# Designing a minibinder for a bacterial lipoyl-binding domain-containing protein

Target sequence: MTTVRGCNLPEDVFYLIEKHVWAKPVDGGSVRVGMTAVAAKLSGGKLAAVTIRKKNLGQPVAQGKSVATVESSKYVGPVVSPVSGTLLRGNDKLEADPNLAVTDPYGEGWIAEIQASAWDAEKGGLATGSDGIAKYQAKLEADGISCE

Starting binder: RRLTRAERRRIREDLAGPDEAAEAVAERLAEEDASEPAFKVVLDDPDLLELILAVAARDPELRRRMLEGFERFMRAEPEYAEQTRRAMAALRRL

Folding the sequences together gives this model.
Amino acid sequence: MTTVRGCNLPEDVFYLIEKHVWAKPVDGGSVRVGMTAVAAKLSGGKLAAVTIRKKNLGQPVAQGKSVATVESSKYVGPVVSPVSGTLLRGNDKLEADPNLAVTDPYGEGWIAEIQASAWDAEKGGLATGSDGIAKYQAKLEADGISCE
Amino acid sequence: RRLTRAERRRIREDLAGPDEAAEAVAERLAEEDASEPAFKVVLDDPDLLELILAVAARDPELRRRMLEGFERFMRAEPEYAEQTRRAMAALRRL
Repeated sequence: MTTVRGCNLPEDVFYLIEKHVWAKPVDGGSVRVGMTAVAAKLSGGKLAAVTIRKKNLGQPVAQGKSVATVESSKYVGPVVSPVSGTLLRGNDKLEADPNLAVTDPYGEGWIAEIQASAWDAEKGGLATGSDGIAKYQAKLEADGISCE
Repeated sequence: RRLTRAERRRIREDLAGPDEAAEAVAERLAEEDASEPAFKVVLDDPDLLELILAVAARDPELRRRMLEGFERFMRAEPEYAEQTRRAMAALRRL
């Protein structure tokens, strides 16, 4: 688990860095999506709710379009999809415990599952591995963001 | 510590961009189970509120549901009553 400026940024997911979201293929051909530890910090580190965008369930969403909304005392706004595809479902555990998205953002705190329509074409535009972490570090430095 | 106006704008721009944020937040505030913190953040962020009003101006059903949400919020949080009444008045004038 790589830590950059106090933010956990694993090498084994694909980042849409500018939106602070991650994608990870899972068994069955779908892609799980969540917010990064950076997004959790920017939202204030404690969430009142994470709610799937109900109108998009079962519908195609384009890369960059909202799949969920995050609510905290510091921030309210969307989580956008790092990939294009059909919005299959949200994570029901977040209904009872939205702070899973803060405490385990890359595991149990996943937010949405997408049937990706263009994964092979889109994954090259996402940042991953050690090179991806270096790019994310540059973004954090440029924006003055720290999780410490 | 309270976020500054510039910090709130930067976070909103980083996480979604202003148009996507406004549409998503307006739709969320129109839901019956939107959280009290969500209303507080919107009422404390005049730039976001203006964007949300523009969304509501083109969607009368959304506008109506948002008014119901602000009314519920005002009953729960009387300390926000003046800010909430101003936001509701702006919505009604659309």

All structures and binding effects here are model predictions, not experimental findings.

## Around the target's Y75 and V76

If V to L at binder position 41 is made, is the predicted binding stronger or weaker? Weaker, so the starting binder remains the working design. In helix 3, V41 rests against the target's K74, Y75 and V76. Leucine adds S73, while binder D14 loses its salt bridge to target K139. The longer side chain may fit this spot less comfortably.

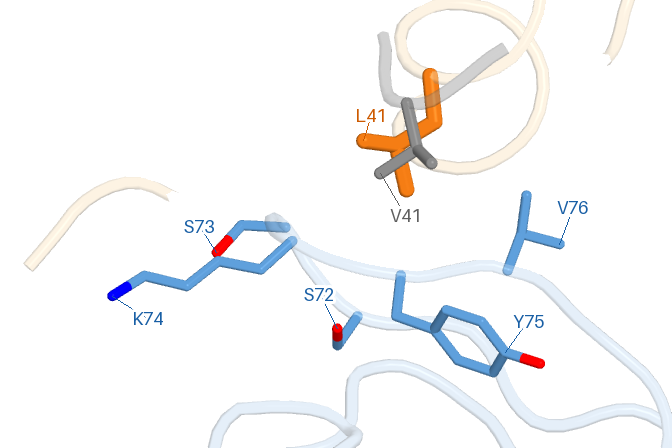
V to L at position 41 beside target S72 through V76, with the old side chain gray, the new one orange and target residues blue. Dashes in these pictures mark polar contacts in a single prediction; the text follows the consensus of the predictions, so the two can differ.

Would R to D at position 1, L to Y at 15 and E to W at 20 be a gain or a loss? A large predicted loss. Position 1 only grazes the target either way, and 15 trades target H20 and Y75 for P78. Tryptophan reaches target K19 and V80 but forfeits the glutamate's salt bridges to R53 and K65, a plausible though unisolated cost.

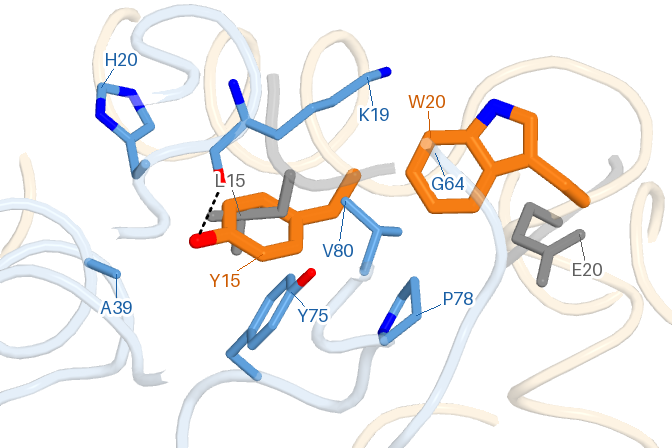
L to Y at position 15 and E to W at 20, with target K19, H20, Y75, P78 and V80.

Should we expect V to S at position 41 to leave binding intact, or change it? Leave it about intact, the model predicts, and the working design stands. Serine still meets target Y75 and V76 and hydrogen-bonds to the backbone of S72, S73 and Y75, perhaps offsetting the lost hydrophobic surface. The bridge to target K139 disappears here too, so its loss alone is unlikely to explain the leucine result.

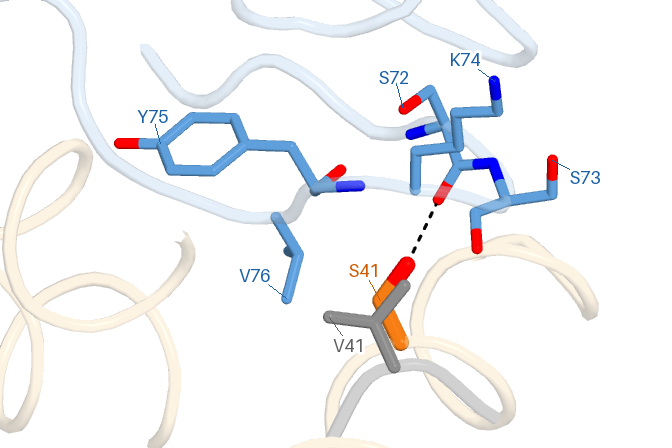
V to S at position 41, with target S72 through V76.

If we introduce E to G at position 27, R to Y at 28 and A to L at 38, does binding go down? Yes, it is predicted to drop sharply, and the candidate cannot be placed reliably. Binder E27 pairs with target R53 and K55, R28 pairs with E71, and A38 sits against E71 and V76. Removing those charges or crowding the alanine's space could each be responsible.

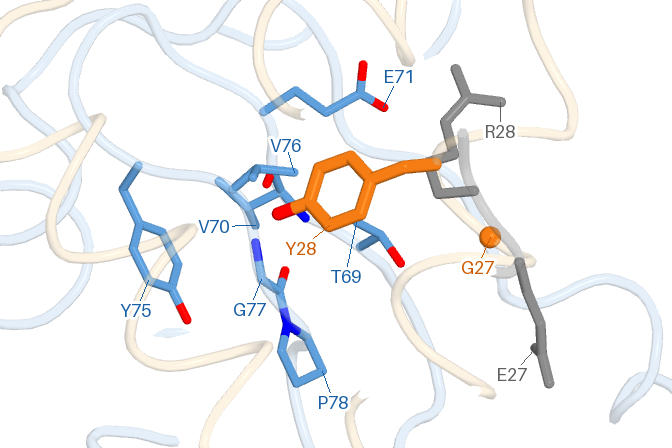
R to Y at position 28 and E to G at 27, overlaid on the earlier pose near target T69, E71 and V76.

## Helix 1 and its neighbors

With E to D at position 13, L to V at 15 and L to I at 48, is the binder stronger or weaker? Stronger by prediction, and this candidate becomes the working design. Positions 13 and 48 go from marginal contact to nothing consistent. Position 15 loosens its hold on target H20 and Y75, while binder D14 gains a backbone hydrogen bond to target K19. These contacts do not clearly explain the improvement.

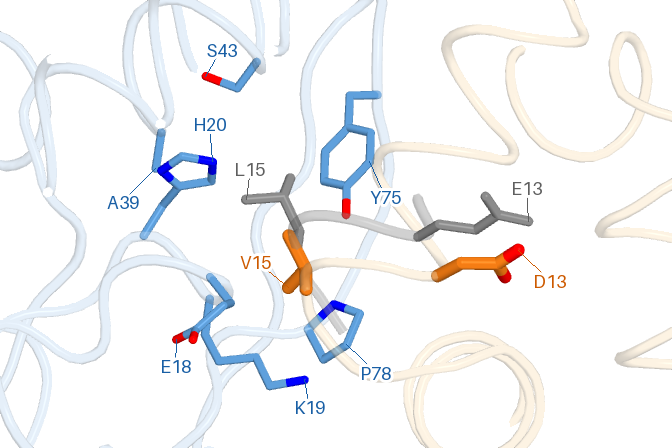
L to V at position 15 and E to D at 13, with target E18, K19, H20 and Y75.

Are R to W at position 2, R to Y at 10 and A to N at 24 a gain or a loss? A predicted loss. Neither arginine has a stable contact, whereas the tryptophan meets target K74 and the tyrosine H20, L42 and Y75. Asparagine keeps alanine's contact with target P78 and adds hydrogen bonds to S66, T69 and A68. However, binder R1 and D14 lose their links to target K74 and K139. New contacts do not guarantee a better interface.

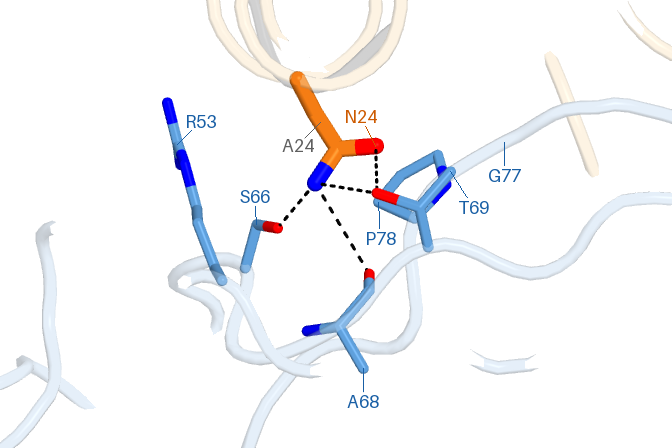
A to N at position 24, with target S66, A68, T69 and P78.

Does V to L at position 15 leave binding intact, or change it? It changes the prediction for the better, and the restored leucine is carried forward. Like valine, it only brushes the target, now at V76 and G77. Elsewhere, binder L3 and E7 settle against target K74 and R10 hydrogen-bonds to the backbone of target L42, although R1 and D14 lose bonds. Leucine, a better helix former, may help by positioning helix 1.

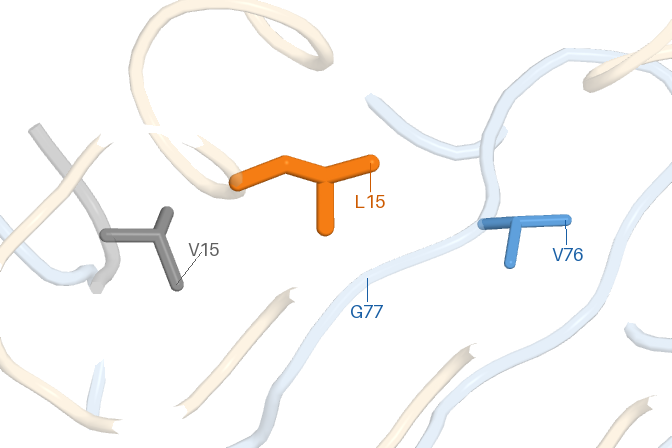
V to L at position 15, the old binder overlaid on the new pose, with target V76 and G77.

If we make E to Y at position 7, E to R at 23 and A to T at 38, does binding fall? Yes, steeply in the model. Tyrosine stays against target K74 but cannot keep the salt bridge, and position 23 loses its faint contact with R53. Threonine adds a hydrogen bond to target E71, but binder R10 loses its bond to L42. Less favorable charge beside a basic surface may contribute.

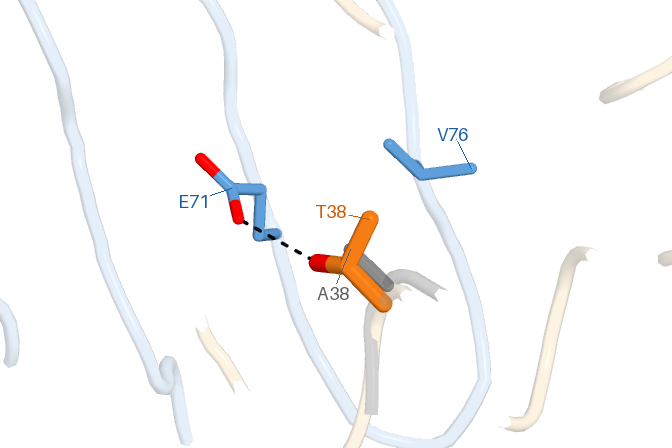
A to T at position 38, with target E71 and V76.

Would N at position 15, the single edit L to N, give a stronger or weaker binder? Much weaker, as computed. Leucine's light contact with target V76 and G77 vanishes, binder E7 no longer lies against target K74, and R10 leaves L42. Asparagine is polar and a poor helix former, which supports the inference that this position holds its neighbors in place.

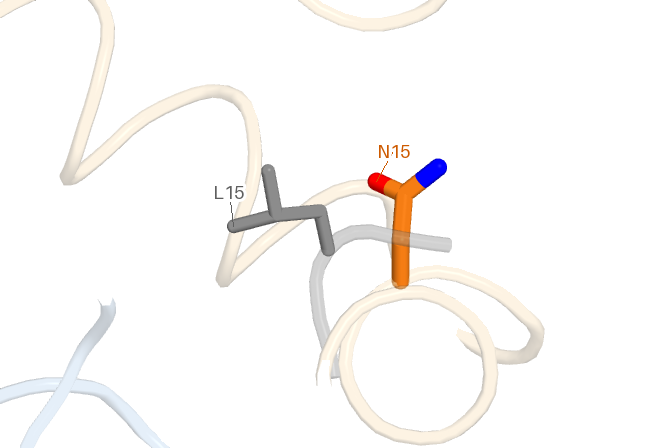
L to N at position 15, the old binder overlaid on the new pose, with no target residue close enough to draw.

## From the target's Y75 to its R53 and K55

Would I to W at position 11, E to Y at 20 and V to F at 25 bring a gain or a loss? A large predicted loss, with no trustworthy placement of the binder. I11 normally lies against target Y75, V25 against V76 and G77, and E20 pairs with R53. The aromatic rings may overfill these spots, and tyrosine removes a charge, but the effects cannot be separated.

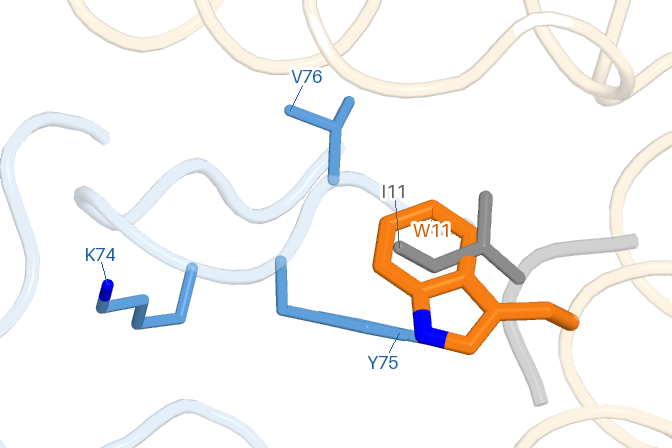
I to W at position 11, with target K74, Y75 and V76.

Should A to E at position 21 preserve binding, or change it? Change it, much for the worse in the prediction. This helix 2 alanine sits against target P78. Glutamate reaches V80 as well, but the binder shifts, and its E7 and R10 lose contacts with target K74 and L42. A longer, charged side chain probably suits this nonpolar patch poorly.

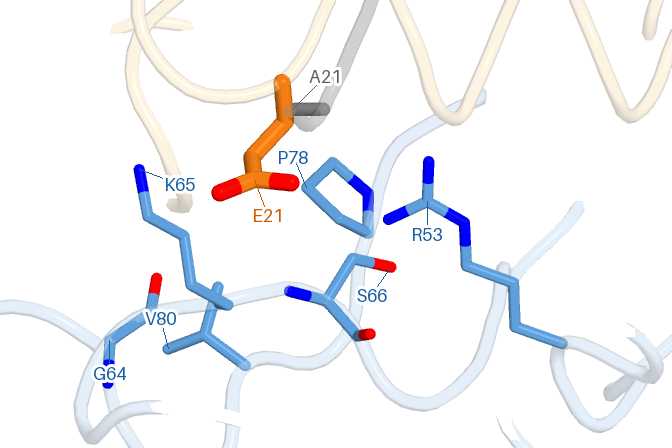
A to E at position 21, with target K65, S66, P78 and V80.

If we introduce I to A at position 11, E to R at 27 and V to I at 41, does binding go down? Yes, the modelled drop is large, and the binding arrangement becomes uncertain. Alanine offers less surface to target Y75, while isoleucine adds bulk beside Y75 and V76. Arginine puts a positive charge where glutamate pairs with target R53 and K55, making repulsion one plausible cause.

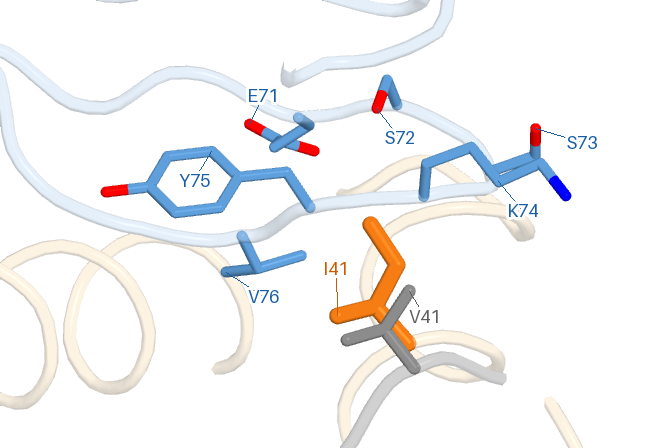
V to I at position 41, overlaid on the earlier pose, with target E71 through V76.

## The edges of the interface

After E to R at position 7, I to V at 11 and P to K at 37, is the binder stronger or weaker? Far weaker, by prediction. The binder moves, with position 7 leaving target K74 and position 11 leaving Y75. Lysine keeps proline's contact with target S72 but swaps A48 for S73. Reversing the charge beside K74 may be part of the trouble.

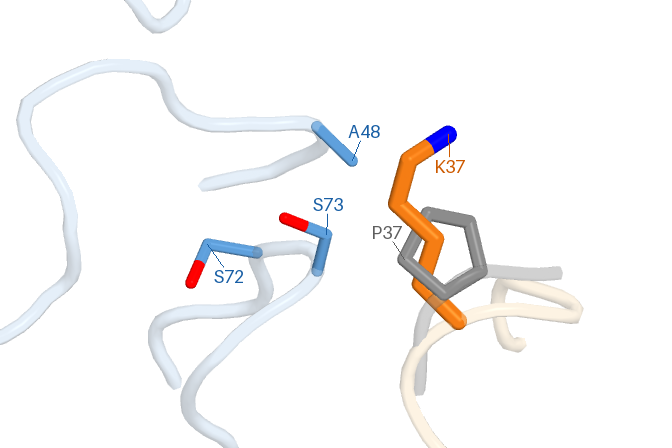
P to K at position 37, with target A48, S72 and S73.

Do E to Y at position 7, R to F at 10 and E to Q at 31 add up to a gain or a loss? A large computed loss. The binder shifts, and none of the new residues holds the target consistently. Gone are the salt bridges from 7 to target K74 and from 31 to K54, along with R10's hydrogen bond to L42. Uncharged replacements apparently cannot make up for this set of interactions.

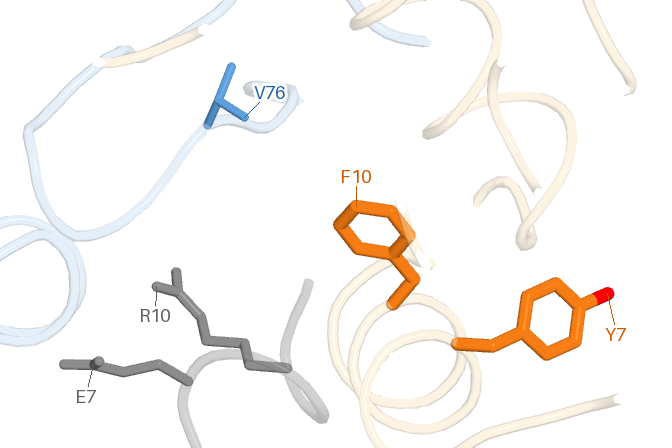
R to F at position 10 and E to Y at 7, the old binder overlaid on the new pose, with target V76.

Should we expect E to L at position 20, A to I at 21 and E to S at 27 to leave binding intact? No, it is predicted to worsen greatly. Leucine only skims the target, and serine touches R53, so the glutamates' bridges to target R53 and K55 are lost. Isoleucine adds target Y75 to P78, but the binder shifts much as it does with glutamate at 21, suggesting that bulk there contributes.

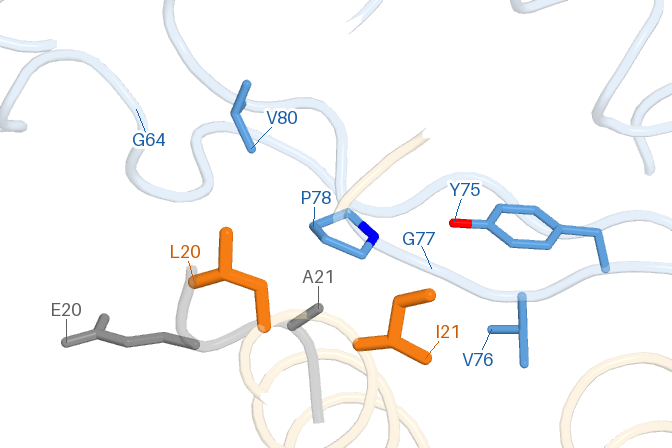
E to L at position 20 and A to I at 21, the old binder overlaid on the new pose, with target G64, Y75, P78 and V80.

## What the target asks of a binder

The best design overall: RRLTRAERRRIRDDLAGPDEAAEAVAERLAEEDASEPAFKVVLDDPDILELILAVAARDPELRRRMLEGFERFMRAEPEYAEQTRRAMAALRRL

Its interface is modelled with confidence, and its predicted binding is far better than the starting binder's. It differs only by E to D at position 13 and L to I at 48. Neither residue contacts the target consistently, so the benefit is presumably indirect, and no candidate separates the two.

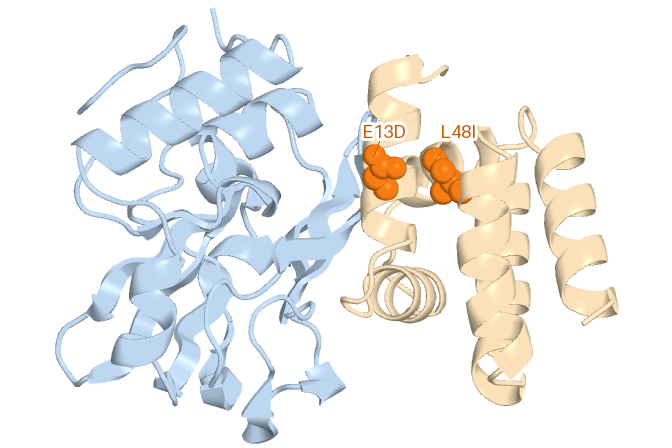
The final complex, with the target pale blue, the binder pale orange and the changed side chains as orange spheres.

The predictions favor compact nonpolar side chains along the target's Y75 to P78 stretch: binder I11, A21, V25 and V41, with A38 nearby against target E71. Serine is tolerated at 41, and leucine does best at 15 despite little direct contact.

Around that core, they favor acidic residues at binder positions 7, 19, 20, 27 and 31, facing the target's K74, K19, R53, K55 and K54. Arginine at 28 pairs with target E71, and arginine at 10 bonds to the backbone of L42.

The clearest edits to avoid are leucine at 41, asparagine at 15 and glutamate at 21. On the less certain evidence of combined edits, the predictions also disfavor crowding the core with aromatic rings and removing or reversing the surrounding charges.